The target, a tetratricopeptide repeat protein from Burkholderiaceae: MESDRTYLDAYLNLGCLLSECGRYDDAIEVWCNALLENPDHHLLHFNLGVALEDSGRLEQALIAYRRSIELKHGFADAHFNAARIREELGQQTQAIRHYNAYRTLNRDG

The starting binder, a nanobody: QVQLQESGGGLVQAGGSLRLSCAASGTILRRYPVGWYRQAPGKEREFVAAIRVSGSTNYADSVKGRFTISRDNAKNTVYLQMNSLKPEDTAVYYCAVYVGPGDSADELIYWGQGTQVTVSS

In silico complex, binder last:
């Protein structure tokens, strides 16, 4: 009954270790496998986004951050990371929307 | 553009069986992992079963031994055979294909619209 949560914890631990070691492609694979069983977990999408961003796949990182925000609208870190990418891509209007959301969430929280 | 269509849902008495189908155009269901998920009223959507490109499968503990996921590559269709159904299996069942990060993908996961399964006592 509780085995799915135990496997999720193992995926989270392994993915974080791989990311800390700079093995971003391996971390991406771990996150993608975890998402197959836990597709509505906002932190998995966020962690995937971070690994994608660190490996230089900025457009794919935005997709993951957007999904994380859709699953948890008040997830300030995802807005901040998305804003940085939008700014780097020259998409200032979208970056400002994310920065405003980030500031609002931190101000209220 | 990925479009998934579930079918095979309906009303069945406890102890009965249903087979759900998930179909898509093209070859997408044989090229990517596919999962089945369900959501009962007032509950979060939960994992039911998955089949990977390799053919390996995984199941939620609550359905092991009763449900079988399979893929027919010739028909580009994934099935969920549901046996020994219980009232607690009542839910909307969704299939999803996990395309993951890719150059041409605009989503990581594509979802079907869902099919209702109702198990009466």
């Amino acid at each position: 009954m509780e085995s799915d949560r135990t496997y999720l914890d193992a995926y989270l631990n392994l993915g974080c270790l791989l990311s800390e070691c700079g093995r971003y492609d391996d971390a991406i694979e771990v996150w993608c496998n975890a998402l197959l069983e836990n597709p509505d977990h906002h932190l998995l999408h966020f962690n995937l986004g971070v690994a994608l961003e660190d490996s230089g796949r900025l457009e794919q990182a935005l997709i993951a951050y957007r999904r994380s925000i859709e699953l948890k609208h008040g997830f300030a870190d995802a807005h901040f990371n998305a804003a940085r990418i939008r700014e780097e891509l020259g998409q200032q209007t979208q970056a400002i929307r994310h920065y405003n959301a980030y500031r609002t969430l931190n101000r209220d929280g | 553009q990925v479009q998934l269509q579930e079918s095979g849902g309906g009303l069945v008495q406890a102890g009965g069986s249903l087979r759900l189908s998930c179909a898509a155009s093209g070859t997408i269901l044989r090229r990517y992992p596919v999962g089945w998920y369900r959501q009962a009223p007032g509950k979060e959507r939960e994992f039911v079963a998955a089949i990977r490109v390799s053919g390996s499968t995984n199941y939620a503990d609550s359905v092991k031994g009763r449900f079988t996921i399979s893929r027919d590559n010739a028909k580009n269709t994934v099935y969920l055979q549901m046996n020994s159904l219980k009232p607690e299996d009542t839910a909307v069942y969704y299939c999803a294909v996990y395309v993951g990060p890719g150059d041409s993908a605009d989503e990581l996961i594509y979802w079907g619209q869902g099919t209702q399964v109702t198990v009466s006592s």

The site is mostly helical. It includes a largely nonpolar patch (Cys32, Leu35, Leu36 and the loop residue Pro39), another around Leu48, Leu52, Ile63 and Ala64, and charged residues such as Glu37, Asp40, Arg66 and Arg67. All structures and outcomes here are computed predictions, unverified by experiment.

Numbering runs sequentially along each chain, without an antibody scheme. Replaced residues always belong to the binder, and the residues they touch belong to the target. Each variant is built from, and compared with, the best design so far, called the parent sequence.

We begin in CDR3, with asparagine in place of Pro101 and valine in place of Leu108. The proline rests against Ile28, Cys32, Leu52 and Gln60, and the leucine against Ile63 and Ala64. Together, the replacements are predicted to hinder binding severely. No reliable bound structure emerges, perhaps because a polar amide and a shorter side chain cover this nonpolar surface poorly.

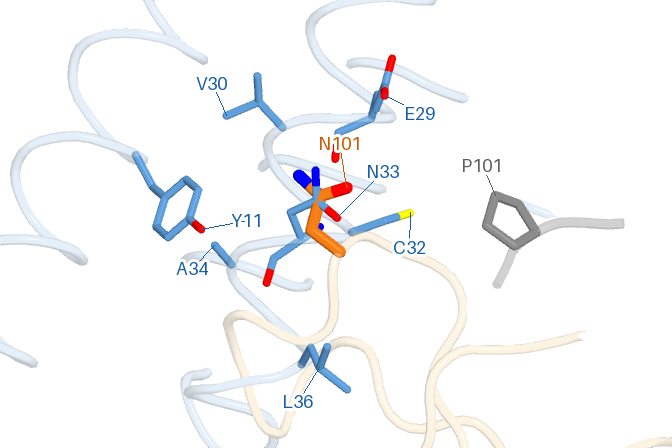
Asn101, overlaid on the parent's pose near target Cys32, Asn33 and Leu36, with the old side chain gray, the new one orange and target residues blue. Only one of the repeated predictions is pictured each time, with dashes for its possible hydrogen bonds; only those that persist from model to model count as bonds in the text.

Next come phenylalanine in place of Pro101 and tyrosine in place of Asp103, a CDR3 residue that only grazes Gln60. This variant is predicted to bind more weakly than the parent sequence. Phe101 keeps Leu52 and Gln60 and reaches Ile63, but gives up Ile28 and Cys32, while Tyr103 finds no lasting partner. The compact proline may fit this spot better.

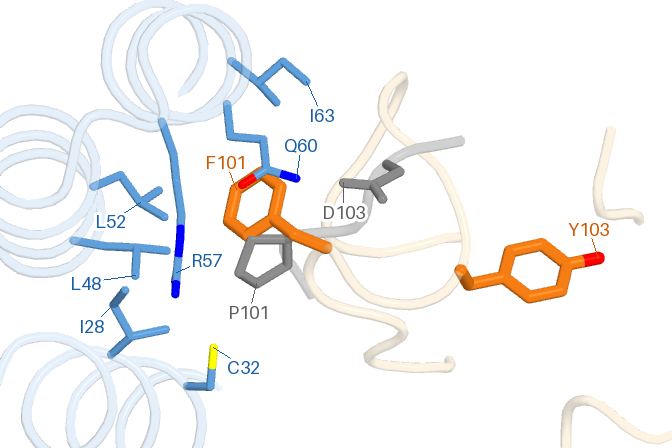
Phe101 and Tyr103 with target Cys32, Leu52, Gln60 and Ile63.

Now take isoleucine in place of Gly35, a CDR1 residue with no regular target contact, and glutamine in place of Arg52, which lies against Leu36 from CDR2. In the model, the variant performs far worse than its parent. Its placement is uncertain, so contacts cannot tell us why.

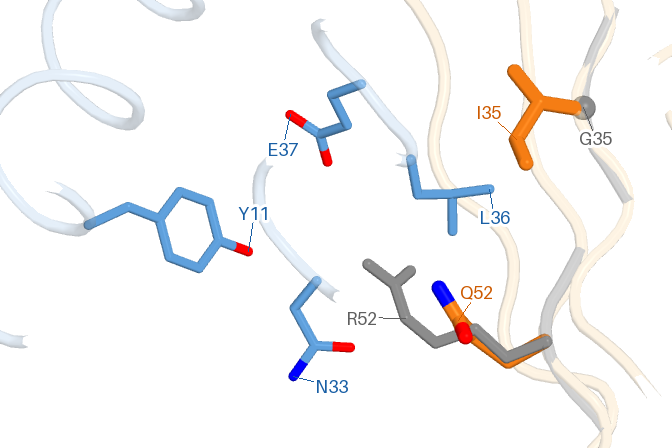
Gln52 and Ile35, overlaid on the parent's pose near target Asn33, Leu36 and Glu37.

Consider methionine in place of Pro33, which meets Leu36 from CDR1, and isoleucine in place of Leu108, the partner of Ile63 and Ala64. Predicted affinity is compromised. Met33 retains Leu36 and Ile108 adds Leu48, but Arg52 loses Leu36 and Pro101 loses Cys32. Those losses elsewhere may outweigh the local gain.

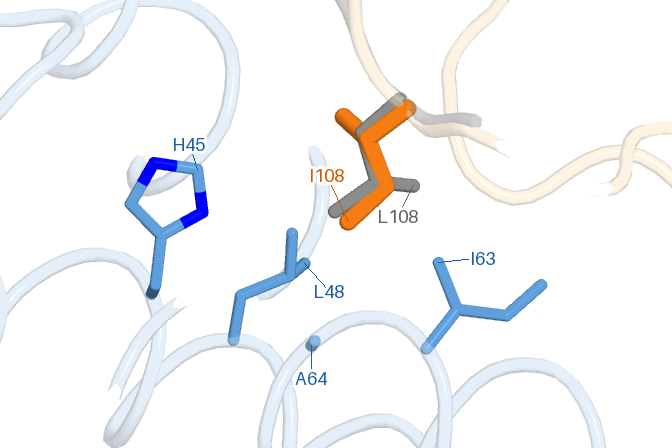
Ile108 with target His45, Leu48, Ile63 and Ala64.

Another variant has asparagine in place of Leu108 and phenylalanine in place of its neighbor Ile109, which brushes Pro39 and His45. For this binder, the pair is predicted to be roughly binding-neutral. Asn108 only skims His45, Leu48, Ile63 and Ala64, whereas Phe109 settles against Leu35, Pro39 and His45. Better packing at one position plausibly offsets poorer packing at the other.

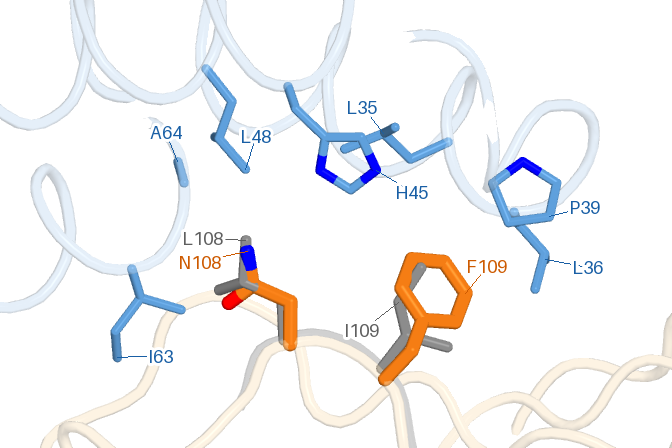
Asn108 and Phe109 with target Leu35, Pro39, His45, Ile63 and Ala64.

With methionine in place of Arg52 and isoleucine in place of Pro101, we alter a contact with Leu36 and the contacts around Cys32 and Leu52. The variant is expected to bind far more weakly than the parent sequence, and it cannot be placed with confidence. Both new side chains are hydrophobic, which suggests that hydrophobicity alone is not enough.

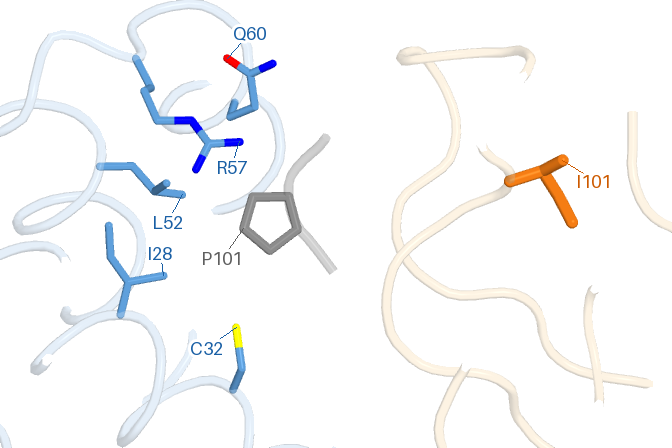
Ile101, overlaid on the parent's pose near target Ile28, Cys32, Leu52 and Gln60.

Serine in place of the noncontacting Gly35 is paired with tyrosine in place of Pro101, beside Cys32 and Leu52. Modelled performance falls far below the parent's, with no dependable binding geometry. Glycine and proline both have unusual backbone preferences, so either replacement could disturb the binder's own shape.

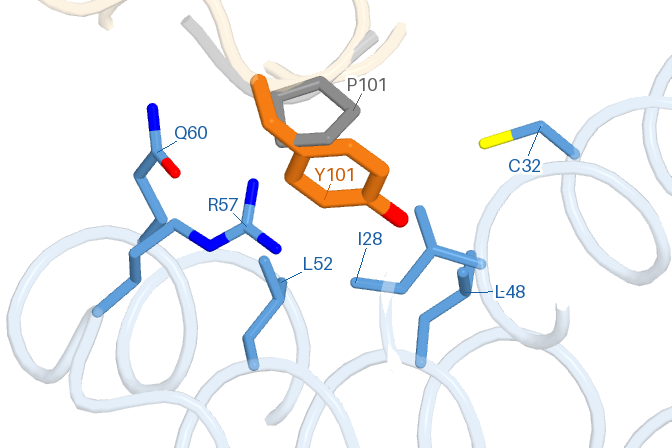
Tyr101 with target Ile28, Cys32, Leu52 and Gln60.

In CDR2, Asn58 hydrogen-bonds to Glu37. We test aspartate in place of Asn58, with glutamine in place of Leu108 over Ile63 and Ala64. Computed affinity is badly compromised, and the bound arrangement is unresolved. Aspartate would face a like charge without the amide's hydrogen-bond donor, a likely penalty, though the polar Gln108 may contribute.

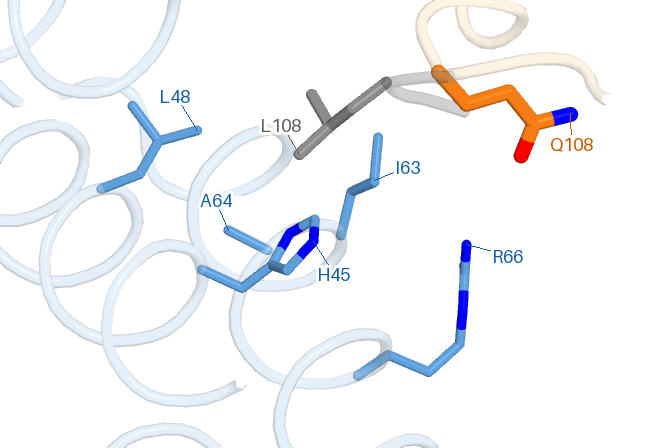
Gln108, overlaid on the parent's pose near target Leu48, Ile63 and Ala64.

In CDR3, Glu107 forms a salt bridge with Arg66. Here we have aspartate in place of Glu107 and serine in place of Asp103, at the edge of Gln60. The combination is predicted to hinder binding. Ser103 still just reaches Gln60, while Asp107 pairs with Arg67 instead of Arg66. The shorter acid may hold its charge in a less useful position.

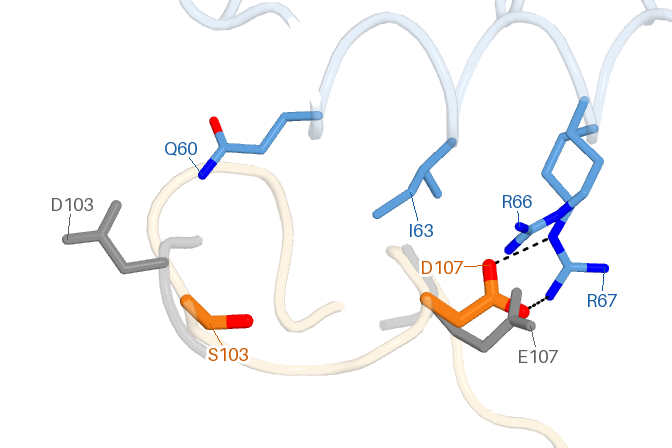
Asp107 and Ser103 with target Gln60, Arg66 and Arg67.

Now come tryptophan in place of Pro33, against Leu36, and phenylalanine in place of Leu108, against Ile63 and Ala64. The variant is predicted to bind more tightly, and it becomes the parent sequence. Trp33 touches Asn33 as well as Leu36, and Phe108 extends its predecessor's contacts to Leu48, Leu52 and Gln60. The binder's Tyr98 gains a hydrogen bond to the Leu36 backbone, although Arg52 loses Leu36. Broader coverage by the phenyl ring is a plausible cause, but the two replacements cannot be separated.

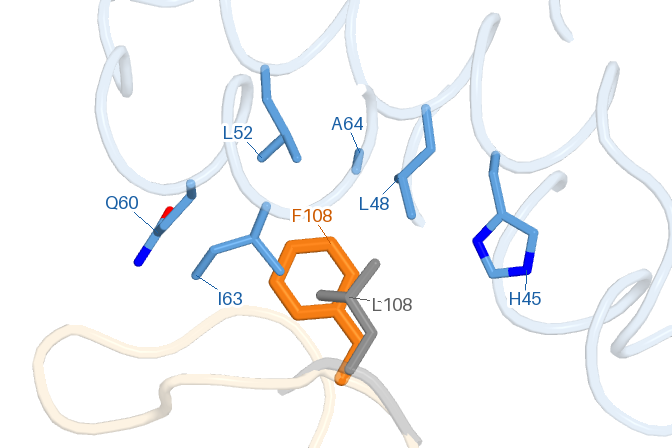
Phe108 with target Leu48, Leu52, Gln60, Ile63 and Ala64.

From this parent, take alanine in place of Trp33 and phenylalanine in place of Tyr98. The tryptophan covers Asn33 and Leu36, while the CDR3 tyrosine lies on Leu35 and Leu36 and hydrogen-bonds to their backbone. In the model, this variant performs far better, and both replacements are carried forward with Phe108. Ala33 keeps Leu36, and Arg52 regains it. Phe98 has no hydroxyl for those hydrogen bonds, but contacts Leu35, Leu36 and Pro39. A purely nonpolar ring may suit this patch, and alanine may leave room for Arg52.

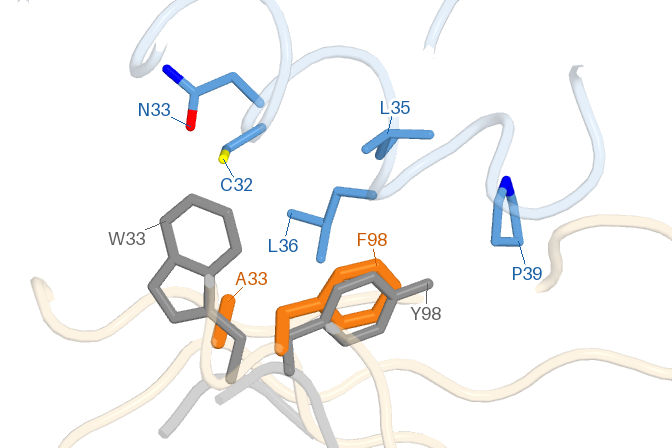
Phe98 and Ala33 with target Asn33, Leu35, Leu36 and Pro39.

Aspartate in place of Glu107, the partner of Arg66, now accompanies leucine in place of Phe108, whose ring spans the patch from Leu48 to Ala64. Predicted affinity is heavily compromised. Asp107 bridges both Arg66 and Arg67, and the binder's Arg45 no longer sits near the like charge of Arg67. However, Leu108 touches only Ile63 and Ala64, and the binder's Asp106 loses its backbone hydrogen bond to Arg66. The better-looking charge pairing apparently cannot repay these losses.

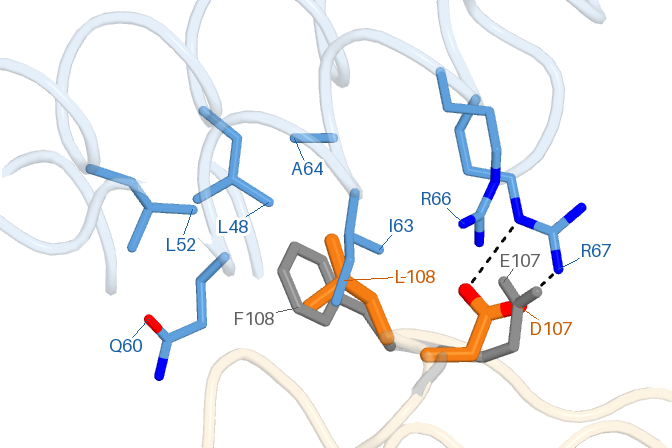
Leu108 and Asp107 with target Leu48, Leu52, Ile63, Arg66 and Arg67.

Next, tyrosine stands in place of both Phe98, which covers Leu35, Leu36 and Pro39, and Pro101, which now touches Cys32 and Leu52. This is predicted to hinder binding greatly, leaving no credible complex. Earlier parents accommodate Tyr98, so Tyr101 is the likelier source of the lost fit.

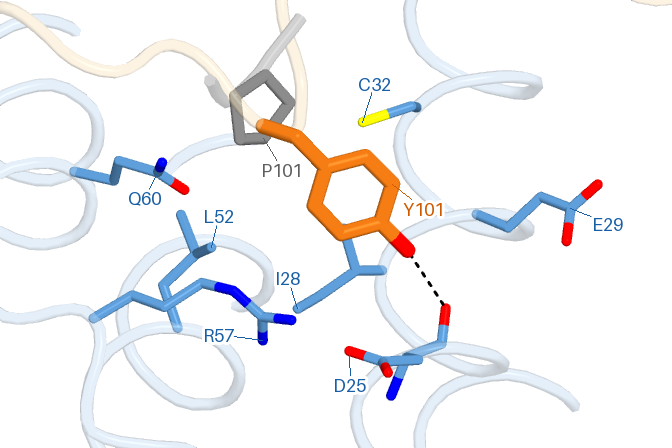
Tyr101 with target Ile28, Cys32, Leu52 and Gln60.

Leucine in place of both Phe98 and Phe108 changes the rings that lie over Leu36 and Ile63, respectively. The variant is expected to bind far more weakly than the parent sequence, and its position on the target is unclear. Leucine stays hydrophobic but probably covers too little of these surfaces.

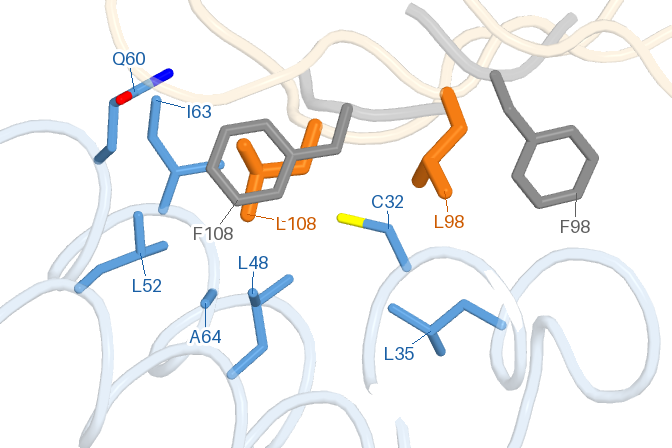
Leu98 and Leu108 with target Leu35, Leu48, Leu52 and Ile63.

Consider serine in place of Ala50, a CDR2 contact with Leu36, and tryptophan in place of Phe98, which shares that leucine. Computed performance is far worse than the parent's, without a trustworthy structure. The larger ring may crowd the patch, or the serine hydroxyl may sit poorly against leucine.

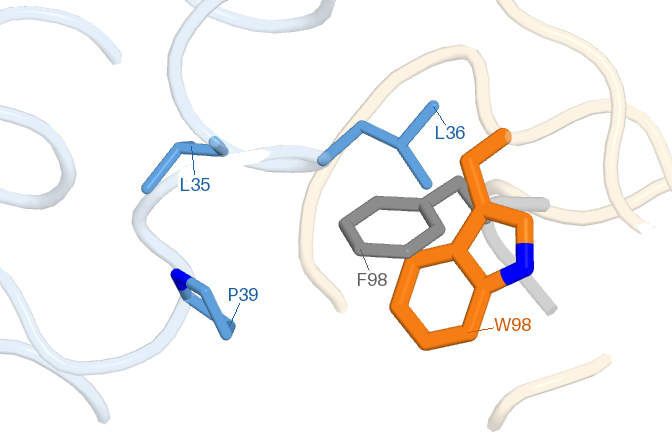
Trp98 with target Leu35, Leu36 and Pro39.

Threonine in place of Asp103, which lightly touches Gln60, comes with glutamine in place of Glu107, the salt-bridge partner of Arg66. Modelled affinity is sharply compromised. Neither new residue holds a contact, the binder shifts, and Phe98 loses Leu35. Glutamine has about the length of glutamate without its charge, suggesting that the salt bridge helps position the loop.

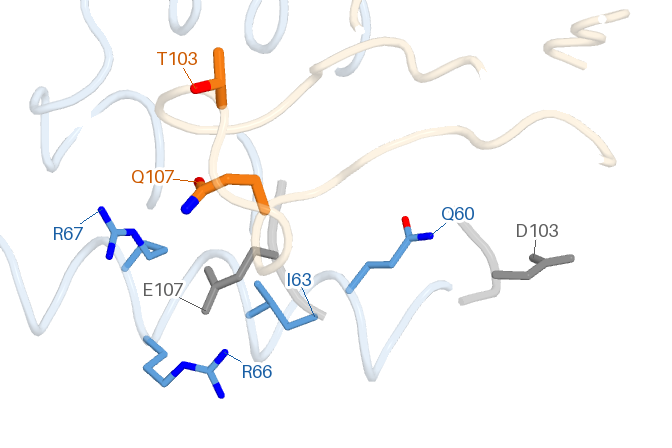
Gln107 and Thr103 with target Gln60, Arg66 and Arg67.

Glutamine in place of Arg52 and alanine in place of Phe98 both alter partners of Leu36. The pair is predicted to hinder binding severely, and no convincing complex forms. A methyl group probably leaves much of the ring's patch uncovered, although Gln52 may share responsibility.

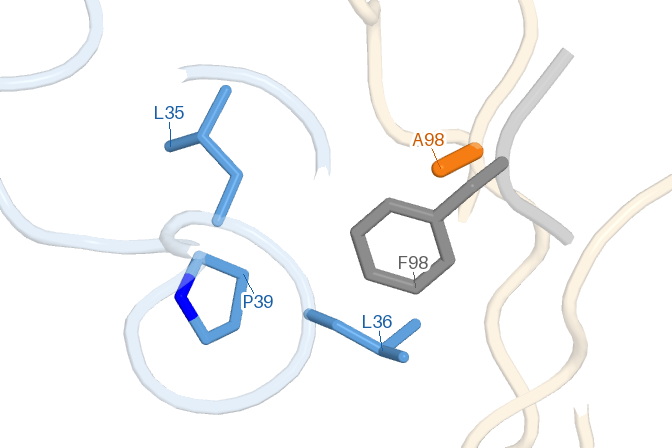
Ala98, overlaid on the parent's pose near target Leu35, Leu36 and Pro39.

We also examine aspartate in place of Asn58, the hydrogen-bond partner of Glu37, with asparagine in place of Pro101, against Cys32 and Leu52. The variant is predicted to bind far more weakly than its parent, with no well-defined placement. Charge repulsion and lost nonpolar contact are both plausible causes, since neither replacement is ever tested alone.

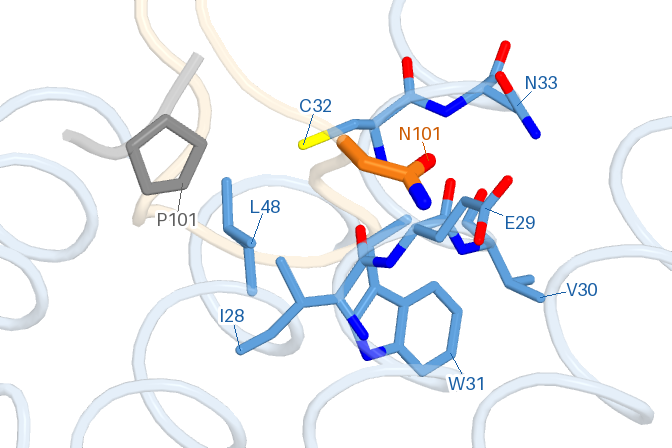
Asn101, overlaid on the parent's pose near target Ile28, Cys32 and Leu48.

The best design overall has alanine in place of Pro33, phenylalanine in place of Tyr98 and phenylalanine in place of Leu108. Its interface is modelled with confidence, and it is predicted to bind far better than the starting nanobody.

Its sequence: QVQLQESGGGLVQAGGSLRLSCAASGTILRRYAVGWYRQAPGKEREFVAAIRVSGSTNYADSVKGRFTISRDNAKNTVYLQMNSLKPEDTAVYYCAVFVGPGDSADEFIYWGQGTQVTVSS

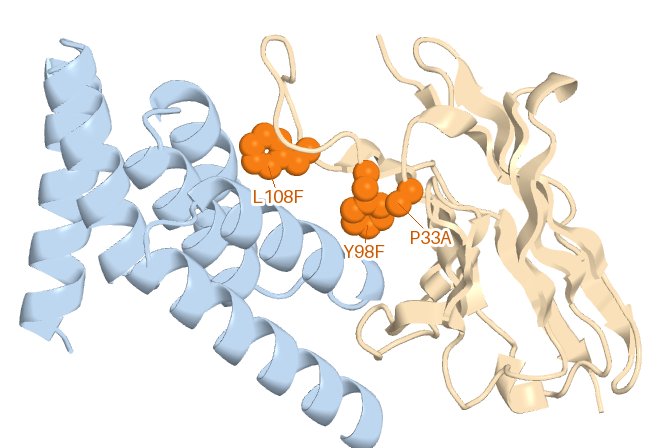
The final complex, with the target pale blue, the binder pale orange and the side chains that differ from the start as orange spheres.

What does this target want from a binder? Replacements always come in pairs here, so single-position preferences are inferences. The predictions favor phenylalanine at binder position 98, over the target's Leu35, Leu36 and Pro39, and at position 108, over Leu48, Leu52, Gln60, Ile63 and Ala64. Around the target's Leu36, they favor the binder's small Ala33 and Ala50 alongside Arg52. They also favor keeping Pro101 against the target's Cys32 and Leu52, the neutral donor Asn58 facing its Glu37, and the full-length acid Glu107 facing its Arg66.

The binder's framework contributes too: Tyr37 hydrogen-bonds to the target's Leu36 backbone, Phe47 meets its Glu37, Trp111 meets its Pro39, and Arg45 pairs with its Asp40.

The predictions argue against replacing the binder's Pro101, Gly35 or Arg52, placing an acid opposite the target's Glu37, shortening or neutralizing Glu107, and exchanging either phenylalanine for a smaller side chain.